# Designing a minibinder against Protein UXT

The target is Protein UXT from Fistulifera solaris.

Target sequence: MDSLDIEEKGDEYAKFLRTVLQPNLDAALQKEREVQQEIQDYEELIGNLRAGIPSHLSVDLGYKKIHCNATVEANQHVFVNVGMGFHVEFEVGEAIEFCEQRVRFFRSQVLPKRTKDSDTIRQHIRESEMILDAIASGIK

Starting binder: MSKSEEVEELAEELKARIRSIGEKLGTSPKEVRAQIRKLLNLLFEALEKAEHDGDDEEAIRILEEAIDEADDFLS

All structures and changes in binding described here are computational predictions, not measurements.

## Design 1

Q: With the starting binder as the reference, how would you describe the predicted impact of the binder replacements Arg37Glu + Glu48Arg?

A: Negative, most likely. In the reference, binder Arg37 forms salt bridges with target Glu94 and Glu97, and binder Glu48 pairs with target Arg114. Reversing the charges probably turns attraction into repulsion. The model cannot place this design reliably, so its new contacts are unknown.

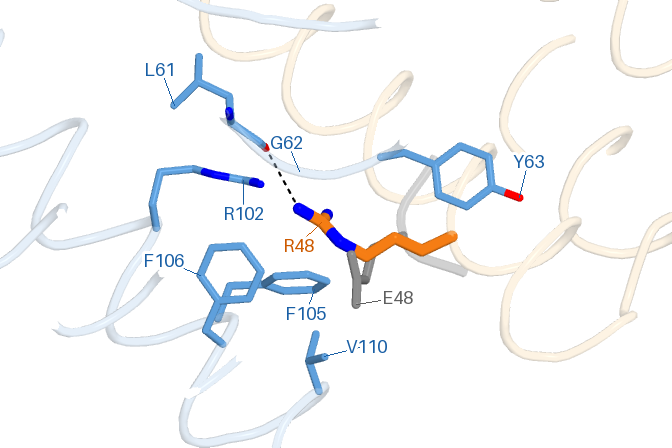
Glu48Arg near target Tyr63, Phe105 and Val110, with the old side chain gray, the new one orange and target residues blue. Here and below, any dashes link polar atoms that lie close in one sampled model; only those that persist from model to model count as bonds in the text.

## Design 2

Q: Which direction does the predicted affinity move with Phe44Gln + Glu45Ser?

A: Downward. Binder Phe44 rests against target Ile66, Cys68, Phe98 and Arg102, while binder Glu45 leans on target Phe105. Smaller polar side chains probably cover this largely hydrophobic surface poorly, though no dependable pose emerges to show it.

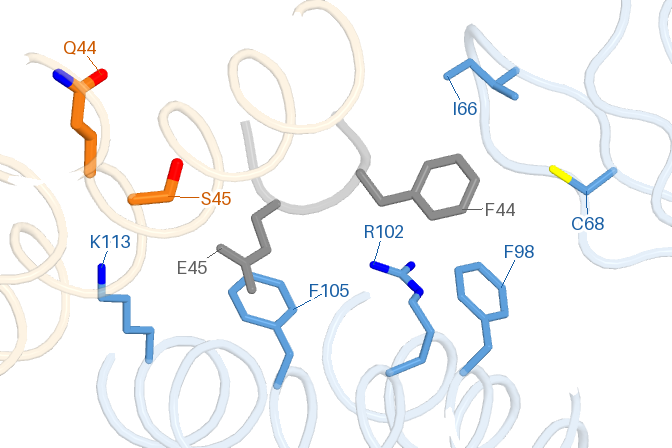
Phe44Gln + Glu45Ser overlaid on the reference pose, near target Ile66, Phe98, Arg102 and Phe105.

## Design 3

Q: In the computational model, does Gly22Ala + Glu48Arg tighten or loosen the complex?

A: It loosens the complex and leaves the pose uncertain. Binder Gly22 only grazes target Phe86, whereas binder Glu48 hydrogen-bonds to target Tyr63 and pairs with target Arg114. The charge reversal, shared with design 1, is the likelier cause, but it is never tested alone.

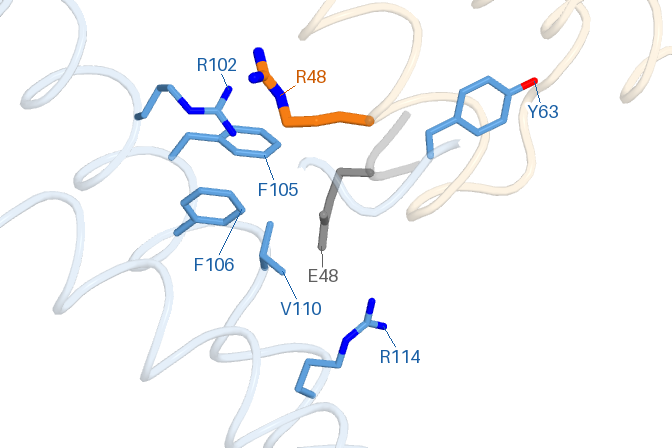
Glu48Arg near target Tyr63, Phe105, Val110 and Arg114.

## Design 4

Q: What impact on binding would you expect from Leu40Met + Leu47Lys?

A: Negative, most likely. Binder Leu40 sits against target Val82 and Phe98, and binder Leu47 against target Tyr63. Methionine keeps the hydrophobic character, while lysine brings charge into a nonpolar contact and is the stronger suspect. Without a trustworthy pose, that remains an inference.

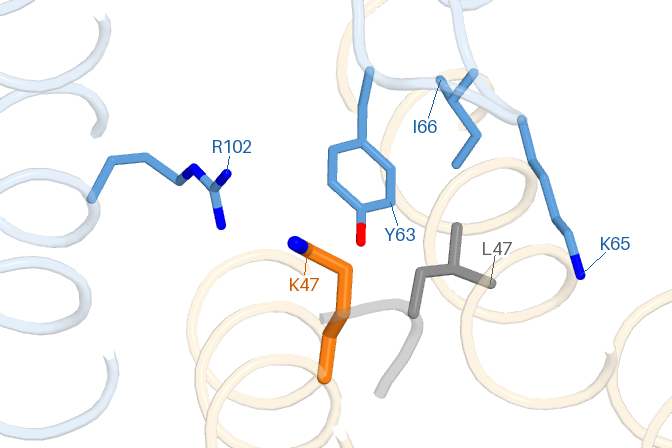
Leu47Lys overlaid on the reference pose, near target Tyr63, Lys65 and Ile66.

## Design 5

Q: Which way does the computed affinity move with Arg37Val + Leu40Ile?

A: Sharply upward. Binder Val37 gives up the arginine's salt bridges but keeps its packing against target Phe90 and Phe98. Binder Ile40 stays on target Val82 and trades Phe98 for Phe86. Compact, branched hydrophobic side chains plausibly suit this aromatic patch, although neither replacement can be credited alone.

The pose also shifts. Binder Ile18 reaches target Phe86, binder Lys30 pairs with target Glu91, and binder Arg33 meets target Val88, while binder Arg19 loses its hydrogen bond to the backbone of target Met84. This design becomes the reference.

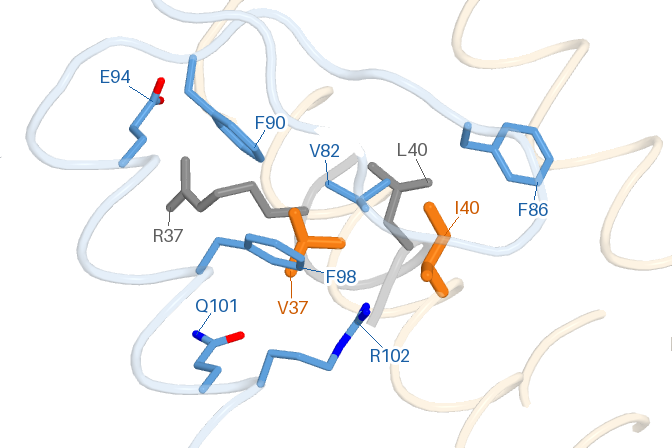
Arg37Val + Leu40Ile among target Val82, Phe86, Phe90 and Phe98.

## Design 6

Q: Does Glu48Gln tighten or loosen the modelled complex?

A: It loosens the complex. Binder Glu48 now forms salt bridges with target Lys113 and Arg114. Glutamine keeps the packing against target Val110 but loses those pairings, and binder His52 stops packing against target Asp117. Since the side chains are similar in shape, the negative charge appears to be what matters.

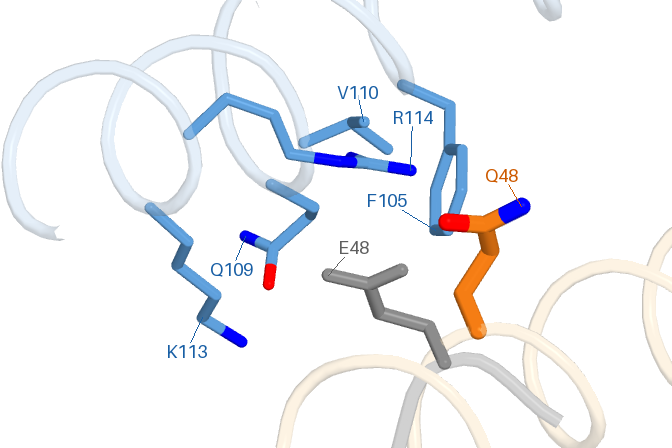
Glu48Gln beside target Val110, Lys113 and Arg114.

## Design 7

Q: How would you describe the predicted impact of Lys15Tyr + Ile36Val on binding?

A: Negative, most likely. Binder Tyr15 keeps the lysine's contacts with target Met84 and Phe86 and adds a hydrogen bond to the Met84 backbone. Binder position 36 only brushes target Val88, before and after. The salt bridge from binder Lys30 to target Glu91 disappears, which may outweigh the new bond.

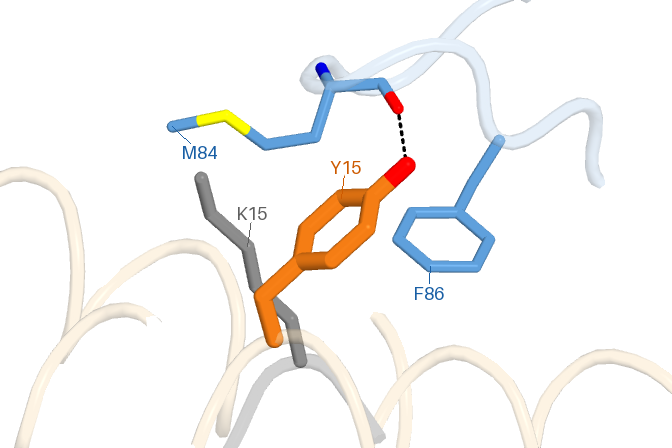
Lys15Tyr beside target Met84 and Phe86.

## Design 8

Q: Which direction is the affinity expected to move with Arg19Phe + Val37Ser?

A: Downward. Binder Phe19 makes fuller contact with target Phe86 than the arginine does, but binder Ser37 scarcely reaches target Phe90 and Phe98, which valine covers. The pose shifts, bringing binder Ile40 onto target Phe98 while parting binder Lys30 from target Glu91 and binder Phe44 from target Phe105. Serine is probably too small and polar for the aromatic patch.

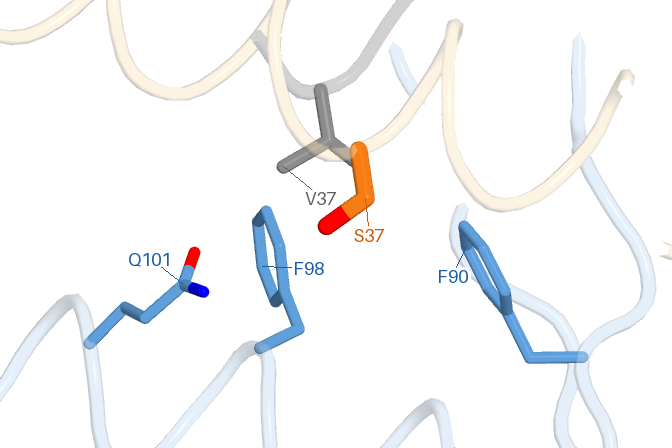
Val37Ser near target Phe90, Phe98 and Gln101.

## Design 9

Q: In the model, does Arg33Leu + His52Trp tighten or loosen the complex?

A: It loosens the complex considerably. Binder Leu33 still lies against target Val88 and Phe90 but cannot keep the arginine's salt bridge to target Glu94. The pairing of binder Lys30 with target Glu91 goes too. Binder Trp52 loses the histidine's hydrogen bond to target Asp117 and exchanges contact with target Lys113 for Lys31. Either set of lost polar interactions could contribute.

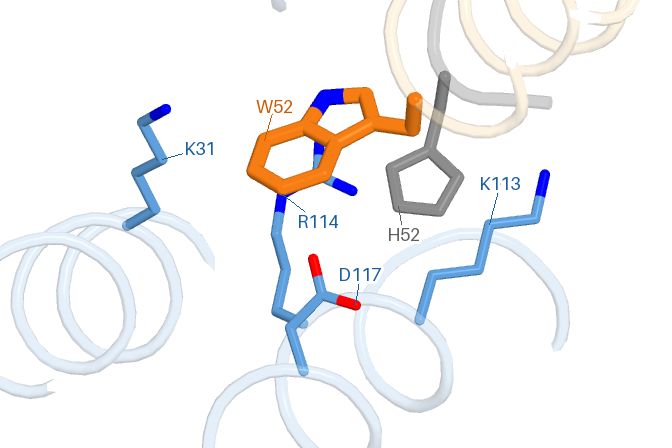
His52Trp among target Lys31, Lys113, Arg114 and Asp117.

## Design 10

Q: What is the predicted impact of His52Trp + Asp53Glu on binding?

A: Negligible, most likely, so the reference stays. Binder Trp52 again touches target Lys31, Arg114 and Asp117 without the hydrogen bond, and binder Glu53 preserves the aspartate's salt bridge to target Lys113. Unless the replacements offset each other, tryptophan is tolerated, which points to Arg33Leu as the main liability in design 9.

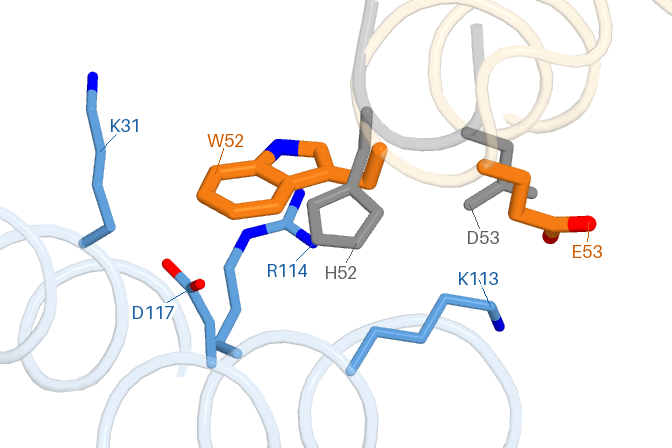
His52Trp + Asp53Glu near target Lys31, Lys113, Arg114 and Asp117.

## Design 11

Q: Which direction does the modelled affinity move with Lys15Glu + Lys30Glu?

A: Downward. Binder Glu15 retains the lysine's contact with target Met84 but not with Phe86. Binder Glu30 loses the salt bridge to target Glu91 and only skims target Glu94. An acid probably sits poorly beside these glutamates, though the reduced packing may also count.

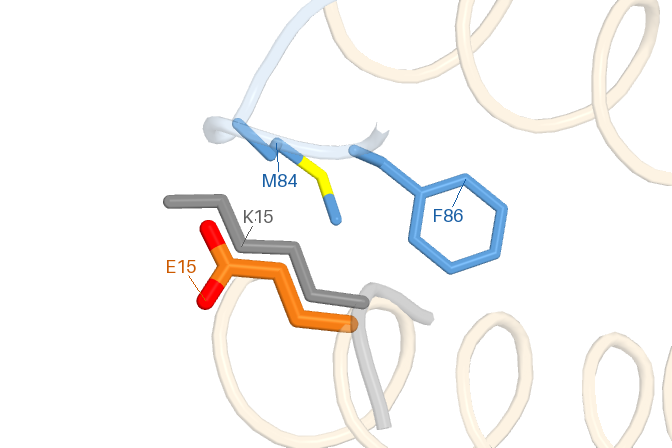
Lys15Glu near target Met84 and Phe86.

## Design 12

Q: Is Asn41Tyr + Leu47Lys predicted to tighten or loosen the complex?

A: It loosens the complex markedly, leaving no reliable pose. In the reference, binder Asn41 hydrogen-bonds to target Gln101 and Arg102, and binder Leu47 rests on target Met84. Tyrosine may be too bulky to preserve those bonds, and lysine again puts charge at a hydrophobic contact.

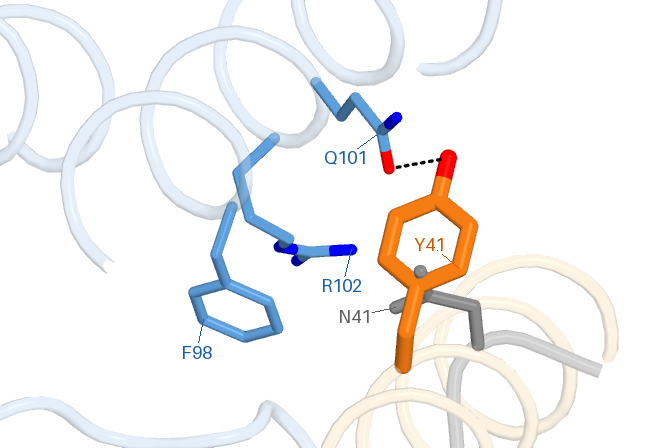
Asn41Tyr near target Phe98, Gln101 and Arg102.

## Design 13

Q: How would you describe the computed impact of Phe44Asn + His52Gln on binding?

A: Strongly negative, most likely. Binder Phe44 fits among target Gly83, Met84, Arg102 and Phe105, while binder His52 contacts target Lys113, Arg114 and Asp117. The new pose is uncertain, but as in design 2, a small amide probably cannot substitute for the phenyl ring. Glutamine at position 52 may add to the loss.

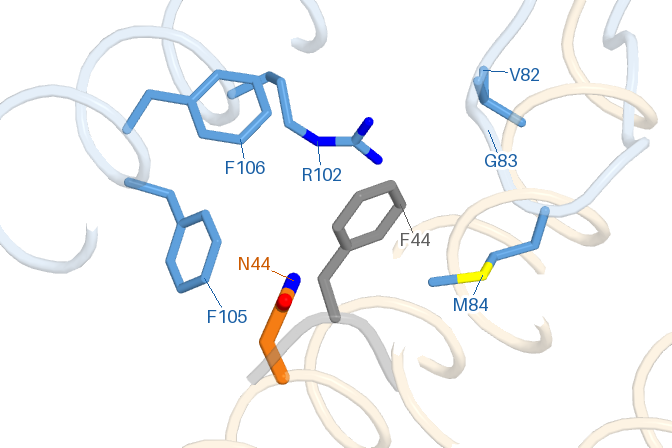
Phe44Asn overlaid on the reference pose, among target Gly83, Met84, Arg102 and Phe105.

## Design 14

Q: Which way does the predicted affinity move with Asp56Tyr?

A: Upward. Position 56 lies in the binder's third helix, and neither aspartate nor tyrosine makes lasting contact with the target, so the contacts do not explain the gain. This design becomes the reference, carrying Arg37Val + Leu40Ile + Asp56Tyr.

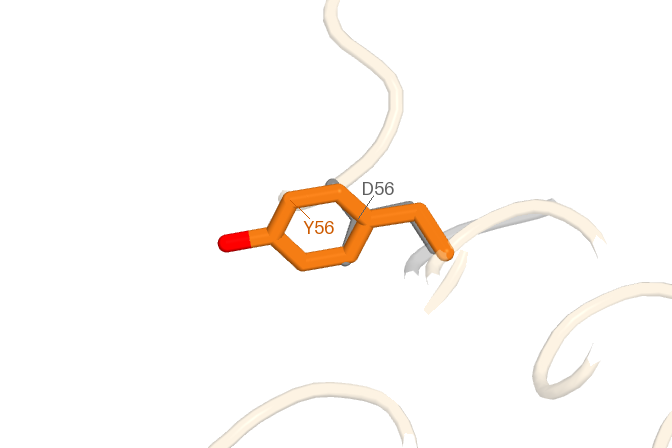
Asp56Tyr, with no target residue close enough to be drawn.

## Design 15

Q: In the computational model, does Phe44Trp tighten or loosen the complex?

A: It loosens the complex. Binder Trp44 keeps the phenylalanine's contacts with target Met84 and Arg102 and reaches Phe106, but leaves Gly83 and Phe105. Being aromatic is apparently not enough, and the larger ring probably matches the site's shape less well.

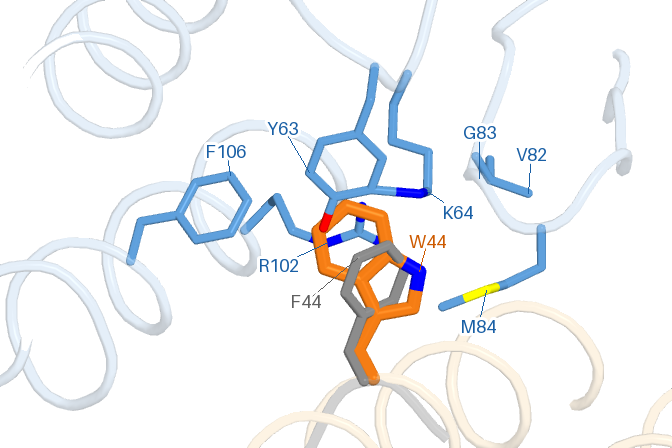
Phe44Trp among target Gly83, Met84, Arg102 and Phe106.

## Design 16

Q: What impact on binding would you predict for Arg19Glu + Asp53Ile?

A: Strongly negative, most likely. Binder Glu19 gains contact with target Phe86, but binder Ile53 merely leans on target Lys113, without the aspartate's salt bridge. Binder Glu48 also loses its pairing with that lysine. Binder His52 gains a hydrogen bond to target Arg114 but stops packing against Lys113 and Asp117. Disruption of this charged cluster is a plausible cause, though Arg19Glu may contribute.

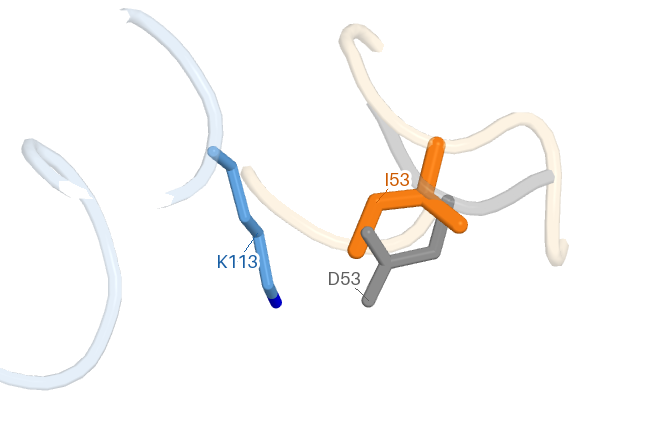
Asp53Ile beside target Lys113.

## Design 17

Q: Which direction does the computed affinity move with Phe44Asp + Glu48Gln?

A: Steeply downward. Binder Asp44 forms salt bridges with target Lys64 and Arg102 but surrenders the ring's packing. Binder Gln48 again loses the pairings with target Lys113 and Arg114, and farther away binder Arg33 loses a salt bridge with target Glu91. The drop exceeds that for Glu48Gln alone in design 6, suggesting that ion pairs cannot make up for the phenylalanine.

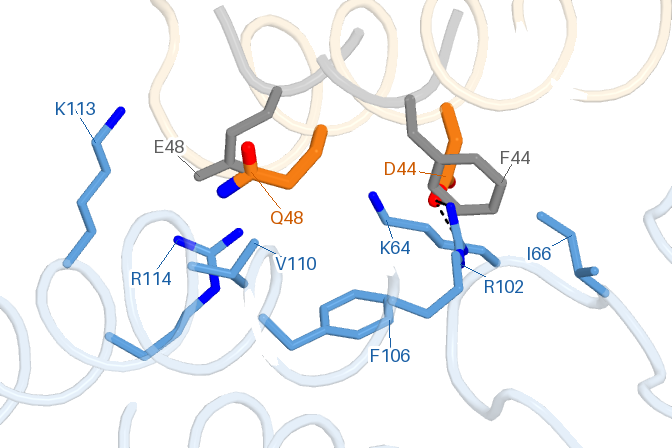
Phe44Asp + Glu48Gln near target Lys64, Arg102, Lys113 and Arg114.

## Design 18

Q: Does Glu6Ile + Pro29Ser tighten or loosen the predicted complex?

A: It tightens the complex. Binder position 6 lies in the first helix and position 29 in a loop, and neither touches the target consistently before or after. Binder Arg33 even loses a hydrogen bond to the backbone of target Glu89, so the contacts leave the gain unexplained. This design becomes the reference.

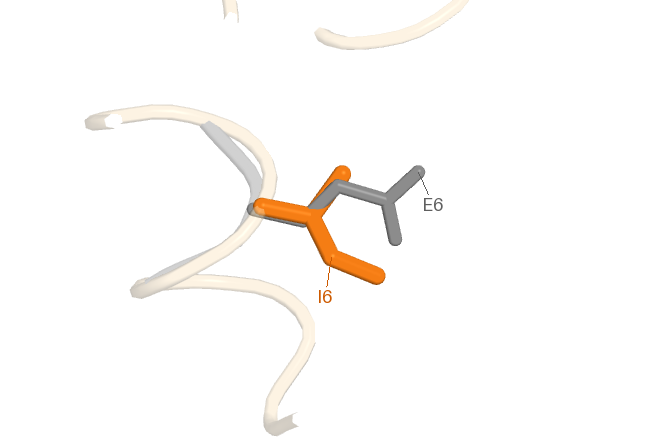
Glu6Ile, with no target residue close enough to be drawn.

## What the predictions favor

The best overall is design 18, which carries Glu6Ile + Pro29Ser + Arg37Val + Leu40Ile + Asp56Tyr. It is predicted to bind far better than the starting binder, with a confidently modelled interface.

Final binder: MSKSEIVEELAEELKARIRSIGEKLGTSSKEVRAQIVKLINLLFEALEKAEHDGDYEEAIRILEEAIDEADDFLS

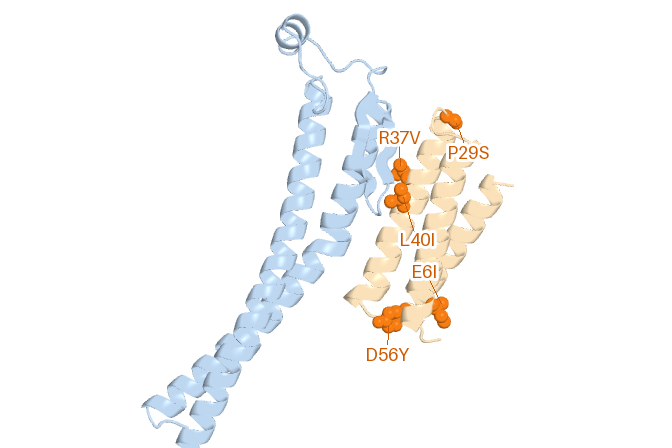
The final complex, with the target pale blue, the binder pale orange and side chains that differ from the start as orange spheres.

The predictions favor a hydrophobic center on the binder's second helix. Val37 and Ile40 together cover target Val82, Phe86, Phe90 and Phe98, while Leu43 and Leu47 rest on target Met84. Phenylalanine fares best among the residues tried at binder position 44. From the first helix, Lys15, Ile18 and Arg19 add contact with target Phe86.

Around this center, the model favors matching polar partners. Binder Lys30 and Arg33 supply positive charge opposite target Glu91 and Glu94, and binder Asn41 hydrogen-bonds to target Gln101 and Arg102. At the other end, binder Glu48 pairs with target Lys113 and Arg114, and an acid at binder position 53 also meets Lys113. Binder position 52 appears to accept histidine or tryptophan.

The predictions argue against polar or oversized side chains at binder position 44, serine or glutamate at 37, lysine at 47, and removing or reversing the flanking charges. Of these, only Glu48Gln and Phe44Trp are tested alone, so the other cautions are less certain.